How does a binder grip a site made largely of loops and short stretches of strand? Such a surface mixes greasy side chains with charged groups and exposed backbone, and any polar atom that loses its water needs a new hydrogen-bonding partner. A YCII-related domain-containing protein poses this problem to a nanobody of 115 residues.

The target sequence is: MFVISLNYLVELERVDRAIPAHTAWLEENFADGVFLASGRKIPRTGGIILAAGVDRKELDRRLAADPFQTAGIAEYSVTEFEPSKFKTGLSLN

The starting nanobody is: QVQLVESGGALVQPGGSLRLSCAASGFLLSLHVTRWYRQAPGKEREWVAGMGSNPSATSYEDSVKGRFTISRDDARNTVYLQMNSLKPEDTAVYYCNVDLDRSYWGQGTQVTVSS

Numbering runs sequentially along each chain and follows no antibody scheme. However believable they seem, the structures and binding effects described here are all computed, and none is measured.

In the starting model, binder residues V33 and R35 of CDR1, W47 of the framework and S59 of CDR2 gather around the target segment from Y8 to R14. Binder residues S53, N54 and A57, also in CDR2, meet target E75. Each mutant is built from and compared with the reference, meaning the best design so far, and every replacement is in the binder.

What does S53T do in CDR2, where the serine hydrogen-bonds to target E75 through both its backbone and its side chain?

Result: The replacement is expected to help, and this mutant becomes the reference. Threonine keeps the same hydrogen bonds. The contacts do not explain the gain, though a branched side chain may hold the hydroxyl more steadily.

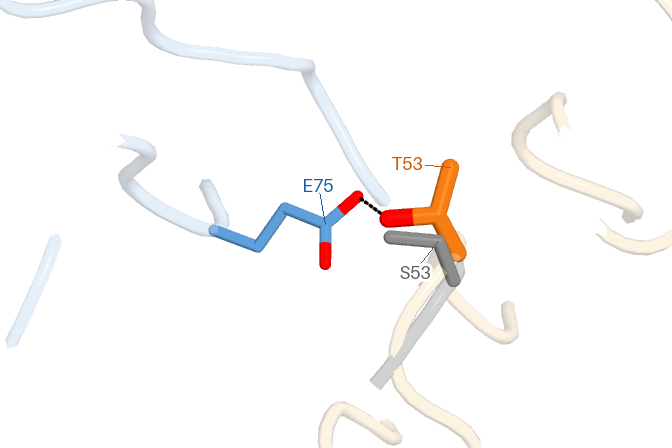
S53T beside target E75, with the old side chain in gray, the new one in orange and target residues in blue. In every panel, a dashed line is a polar contact in that particular model; only those that persist from model to model count as bonds in the text.

How does A57V/S59R/L100Y fare? Binder A57 rests against target E75, binder S59 lies on target L9 and hydrogen-bonds to the backbone of target G72, and L100 in CDR3 grazes target P43.

Result: This mutant is expected to hurt badly and is set aside. No reliable bound arrangement emerges. Arginine may be too long to reproduce the serine's hydrogen bond, but the three effects cannot be separated.

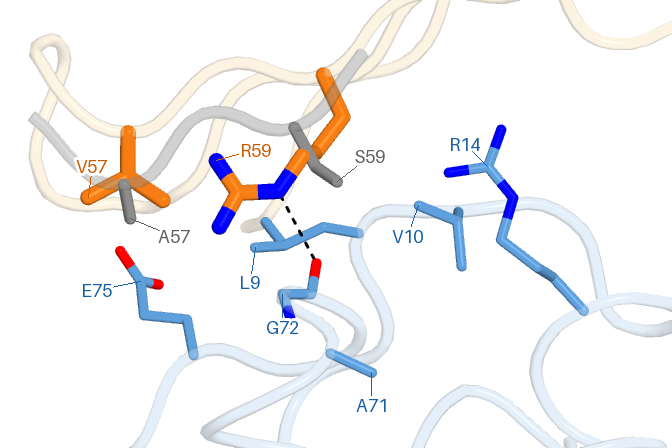
S59R and A57V with target L9, V10, R14, G72 and E75.

Binder G50, in CDR2, makes only faint contact with target L9. What happens when G50V gives it a side chain?

Result: Valine is expected to hurt a great deal, so glycine stays. The model can no longer place the nanobody with confidence. Faint contact need not mean spare room, and a side chain here probably crowds the interface.

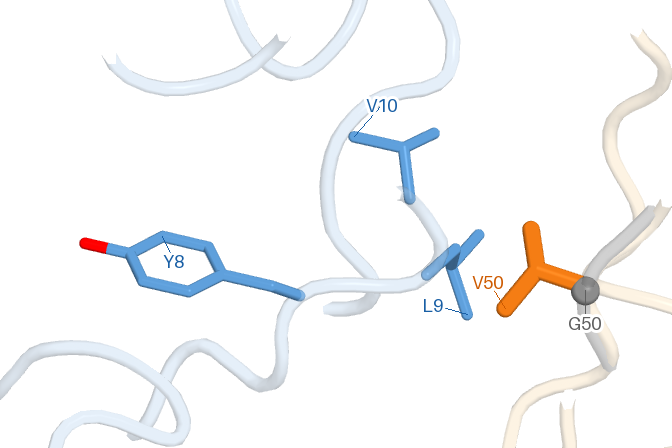
G50V overlaid on the reference pose, near target Y8, L9 and V10.

What follows from G52R/T53V/D99S? In CDR2, G52 brushes target L9 and E75, and T53 hydrogen-bonds to that glutamate, while D99 in CDR3 just reaches target T45.

Result: Together they are expected to hurt severely, and none is kept. The complex has no dependable geometry. Valine has threonine's shape without its hydroxyl, and arginine adds great bulk, so either could contribute.

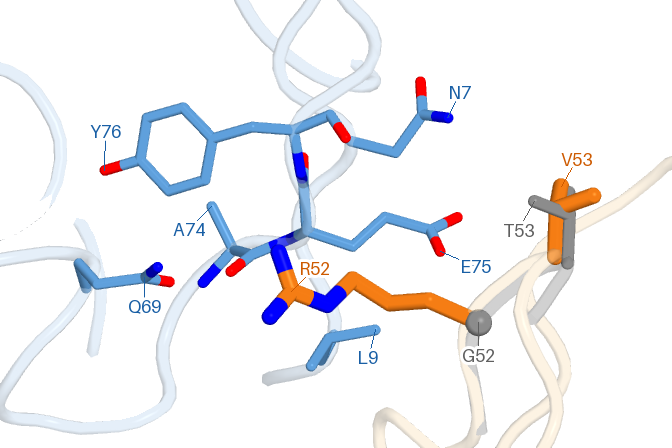
G52R and T53V overlaid on the reference pose, with target residues including N7, L9 and E75.

R35 in CDR1 hydrogen-bonds to the backbone of target Y8. How does the interface respond to R35L?

Result: The reference stands, since leucine is expected to hurt greatly. No convincing binding mode remains. A hydrocarbon side chain cannot donate a hydrogen bond, which likely leaves the target backbone without a partner.

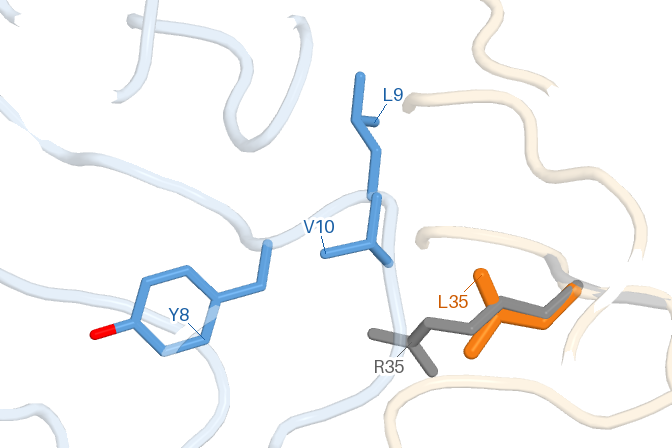
R35L superimposed on the reference pose beside target Y8, L9 and V10.

What is the effect of G50Q/G52D/D99E? Both binder glycines lightly touch target L9, the second also skims target E75, and binder D99 grazes target T45.

Result: This combination is expected to hurt heavily and is dropped. Its position on the target is uncertain. Filling position 50 may cause crowding, as suspected for valine, and an aspartate at 52 could repel target E75, though neither cause is isolated.

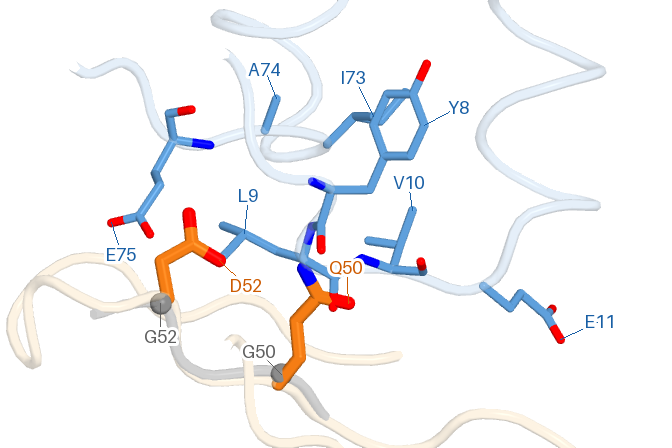
G52D and G50Q laid over the reference pose, with target residues including Y8, L9, V10 and E75.

In G52S/S59H/D101E, the outgoing glycine borders target L9 and E75, the serine contacts target L9 and the G72 backbone, and the CDR3 aspartate brushes target P43. How does this mutant compare?

Result: It is expected to hurt sharply, leaving the reference unchanged. The model finds no trustworthy fit. Both CDR2 replacements enlarge small residues near target L9, so crowding is plausible, but no single replacement can be blamed.

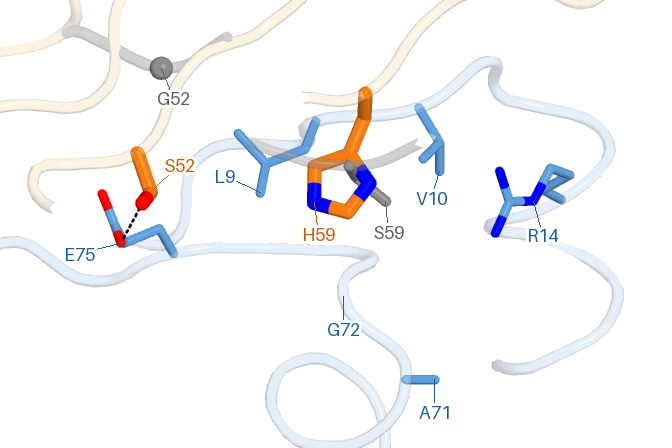
S59H and G52S among target L9, V10, R14, G72 and E75.

What does R35G do, removing the side chain that hydrogen-bonds to the backbone of target Y8?

Result: Glycine is expected to hurt badly and is not adopted. The bound orientation is unresolved. Since leucine and glycine fare alike despite their different sizes, the missing polar, positively charged tip is the likelier cause.

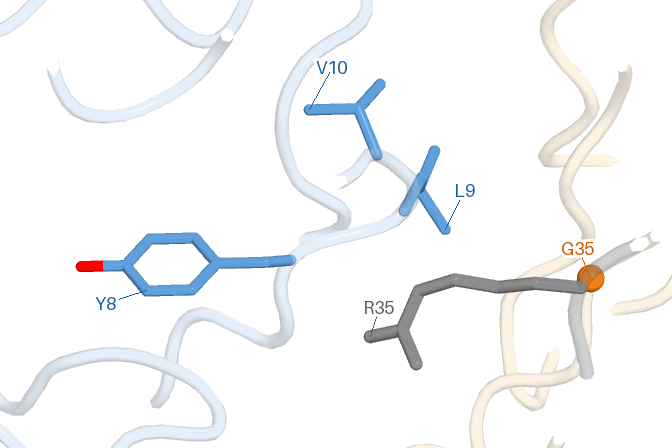
R35G overlaid on the reference pose next to target Y8, L9 and V10.

What does R35K do, exchanging the same arginine, with its bond to the target Y8 backbone, for lysine?

Result: Lysine is expected to help, and it joins S53T in the reference. It hydrogen-bonds to the backbone of target V10 instead. Lysine retains a positive charge and a donor on a flexible stalk, and its shorter reach may suit this loop better.

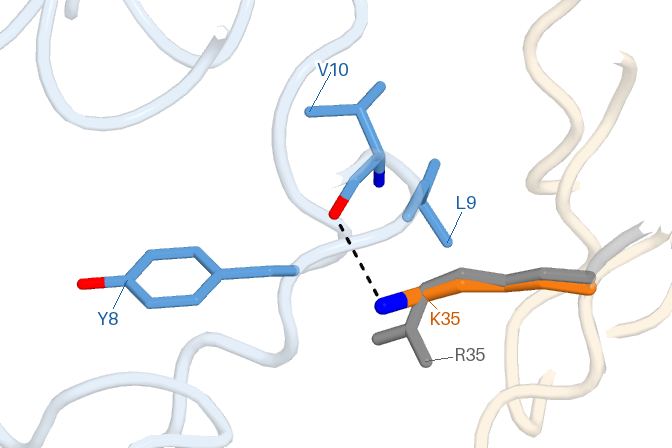
R35K alongside target Y8, L9 and V10.

Binder G52 has only glancing contact with target L9 and E75. What comes of G52L?

Result: The replacement is expected to hurt severely, so the glycine remains. No well-defined complex is predicted. Leucine would be a natural chemical partner for target L9, which suggests that the obstacle is space or backbone shape.

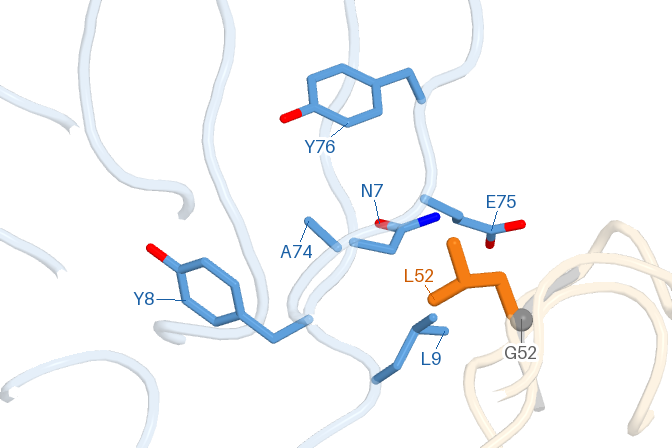
G52L superimposed on the reference pose, with target residues including N7, L9 and E75.

How do three aromatic replacements, K35F/T53Y/T58W, work out? Binder K35 hydrogen-bonds to the target V10 backbone, binder T53 does so to target E75, and T58 in CDR2 skims target L9.

Result: The set is expected to hurt greatly and is discarded. The nanobody cannot be placed reliably. Loss of the lysine's donor fits the earlier results at position 35, although the bulk of the other rings may also matter.

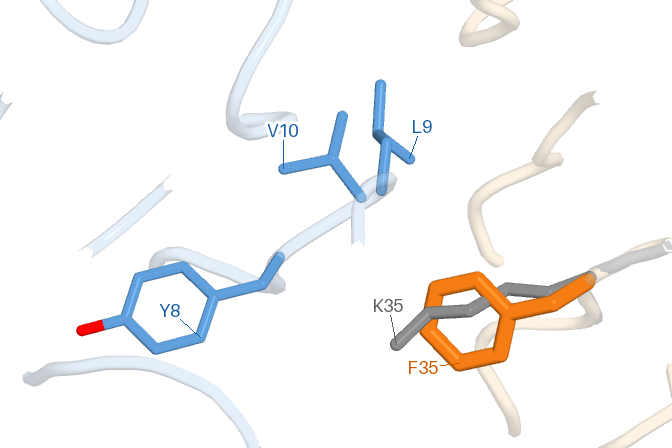
K35F laid over the reference pose near target Y8, L9 and V10.

Methionine is long and unbranched like lysine, but uncharged. What happens when K35M replaces the side chain bonded to the backbone of target V10?

Result: Lysine stays, because methionine is expected to hurt a great deal. The predicted placement becomes unreliable. Length and flexibility appear insufficient without a polar tip, though these mutants cannot distinguish a need for charge from a need for a donor.

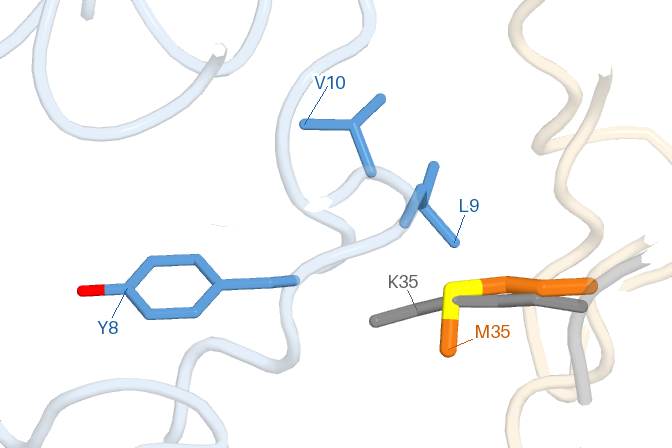
K35M with target Y8, L9 and V10.

In the reference, V33 of CDR1 nestles against target N7, Y8 and L9. What does V33Y do to this patch?

Result: Tyrosine is expected to hurt heavily and is not retained. The model settles on no clear arrangement. With valine already against the target, a large ring probably holds the two surfaces apart.

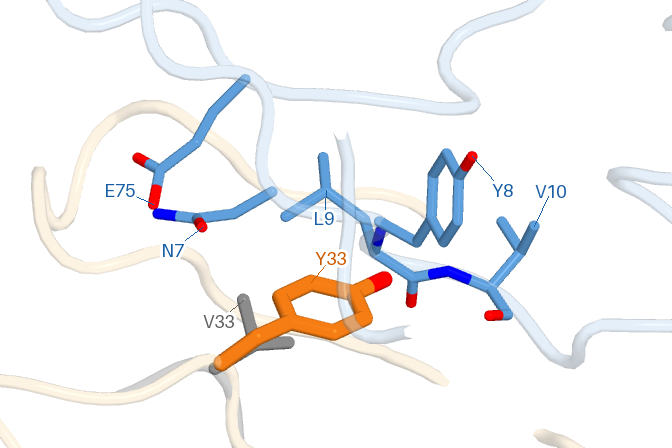
V33Y overlaid on the reference pose, with target N7, Y8, L9, V10 and E75.

The methyl group of binder A57 leans on target E75. How does A57L fare?

Result: This mutant is expected to hurt badly, and alanine is kept. Leucine still contacts target E75, but binder V33 loses its packing with target N7 and Y8, and binder S59 loses its packing with target L9. The larger side chain seems to shift the nanobody, showing how a replacement can keep its own contact while disturbing others.

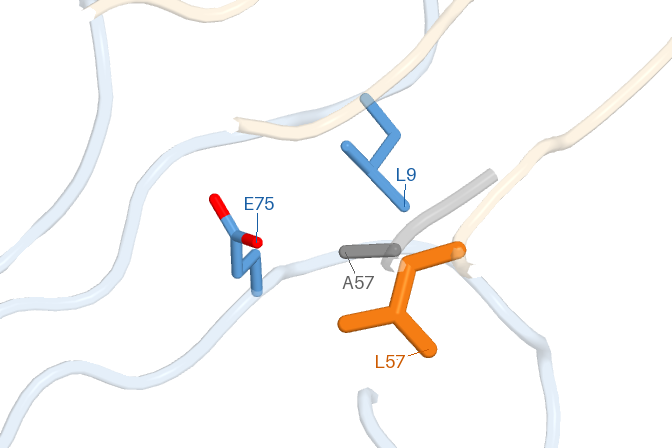
A57L beside target L9 and E75.

What about G52A, which adds a single methyl group where the binder's glycine brushes target L9 and E75?

Result: Even alanine is expected to hurt severely, so the reference is unchanged. No credible binding geometry is found. Every mutant replacing this glycine has fared poorly, suggesting either a very tight space or a backbone conformation that only glycine adopts easily.

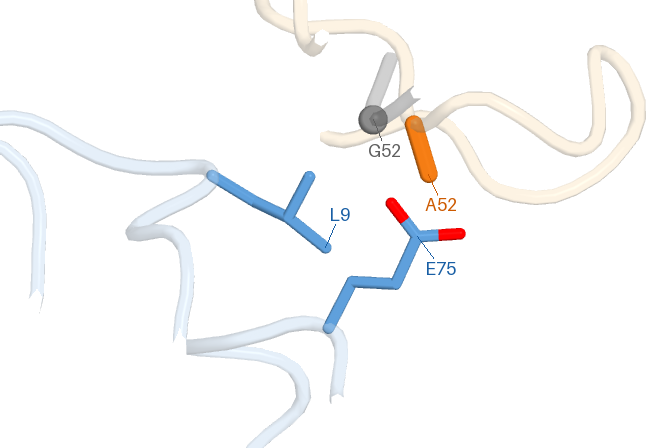
G52A next to target L9 and E75.

V33I adds one carbon to the binder valine that sits against target N7, Y8 and L9. What difference does that make?

Result: Isoleucine is expected to hurt greatly, and valine remains. The bound arrangement is no longer dependable. Isoleucine shares valine's greasy, branched character, so this result and the tyrosine mutant together point to a strict size limit.

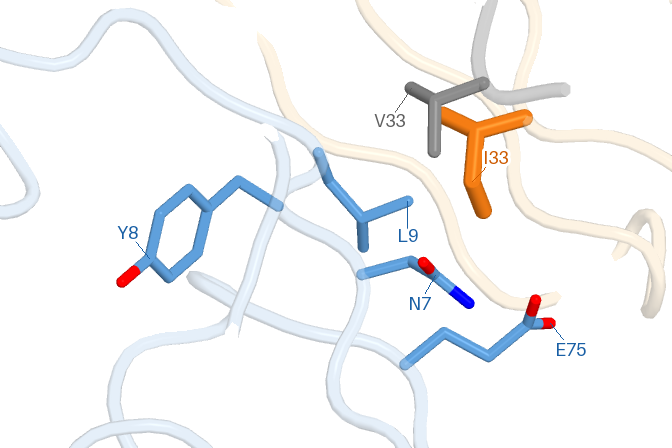
V33I with target N7, Y8, L9 and E75.

What results from L31N/M51V/L100R? L31 in CDR1 has no lasting contact with the target, M51 in CDR2 grazes target L9, and L100 in CDR3 just reaches target P43.

Result: The trio is expected to help, and all three enter the reference. Binder N31 still lacks a steady contact, while V51 and R100 touch the same target residues as lightly as before. The contacts therefore leave the gain unexplained. Polar residues may suit these two leucine sites better, or valine may steady CDR2, but no replacement can take individual credit.

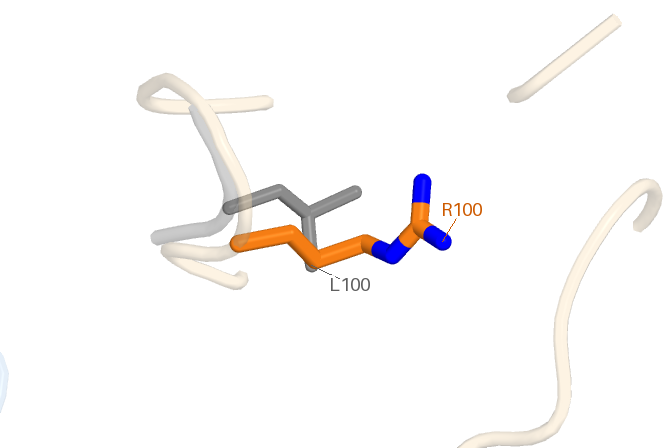
L100R, with no target residue near enough to be drawn.

How does G50L fare at the CDR2 glycine that lightly touches target L9?

Result: Leucine is expected to hurt sharply and is left out. The model gives no secure placement. Leucine branches farther from the backbone than valine does, yet fares poorly too, supporting the idea that this position has little room for a side chain.

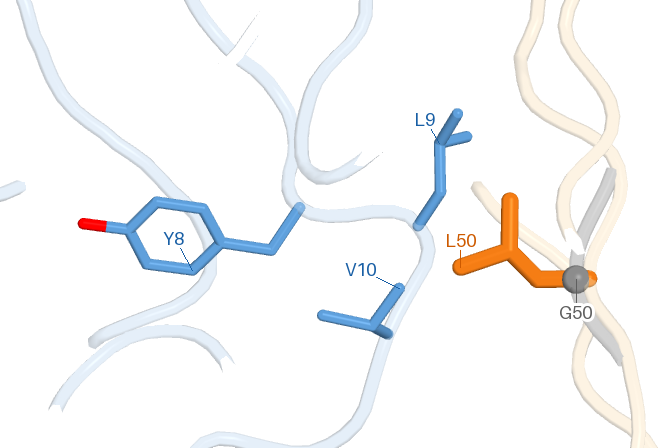
G50L superimposed on the reference pose beside target Y8, L9 and V10.

Binder D99, in CDR3, makes marginal contact with target T45. What happens when D99I trades its charge for a hydrophobic side chain?

Result: The replacement is expected to make little difference, and the reference keeps its aspartate. Isoleucine settles against target P43 and T45, but the added contact brings no clear predicted benefit. Its value may be small, or offset by the loss of the aspartate.

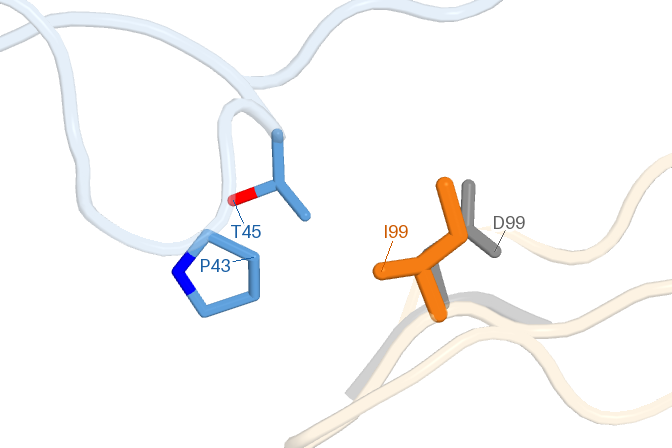
D99I with target P43 and T45.

The best design overall carries L31N/R35K/M51V/S53T/L100R. It is predicted to be far better than the starting nanobody, although its modelled interface carries only moderate confidence.

Its sequence is: QVQLVESGGALVQPGGSLRLSCAASGFLLSNHVTKWYRQAPGKEREWVAGVGTNPSATSYEDSVKGRFTISRDDARNTVYLQMNSLKPEDTAVYYCNVDRDRSYWGQGTQVTVSS

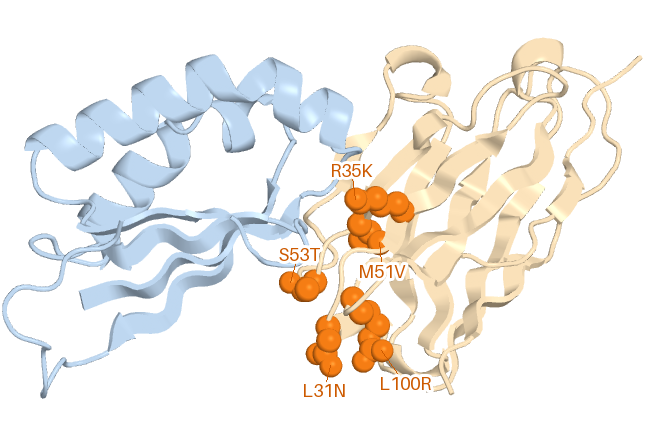
The whole final complex, with the target in pale blue, the binder in pale orange and side chains that differ from the start as orange spheres.

For this target, the predictions favor a close fit around L9, supported by hydrogen bonds to the target backbone. Binder position 35 does best with a positively charged donor, preferably lysine, which in the final model both rests on target V10 and bonds to its backbone. Position 33 favors a compact valine against target N7, Y8 and L9. Binder W47 bonds to the backbone of target L9 and covers target V10, E11 and R14, while binder S59 touches target L9 and bonds to the backbone of target G72. The case for those two rests mainly on their contacts, since the tryptophan is never replaced and the serine never alone.

At target E75, the predictions favor a CDR2 that offers the hydroxyl of T53, the backbone of T53 and N54, and a small side chain at A57. Positions 50 and 52 are best left as glycine, however slight their contacts look. The changes to avoid, on these predictions, are an uncharged, nonpolar residue at binder position 35 and extra bulk at 33, 50, 52 or 57. There appears to be more freedom at position 99, and at 31, 51 and 100, where the replacements are expected to help as a group.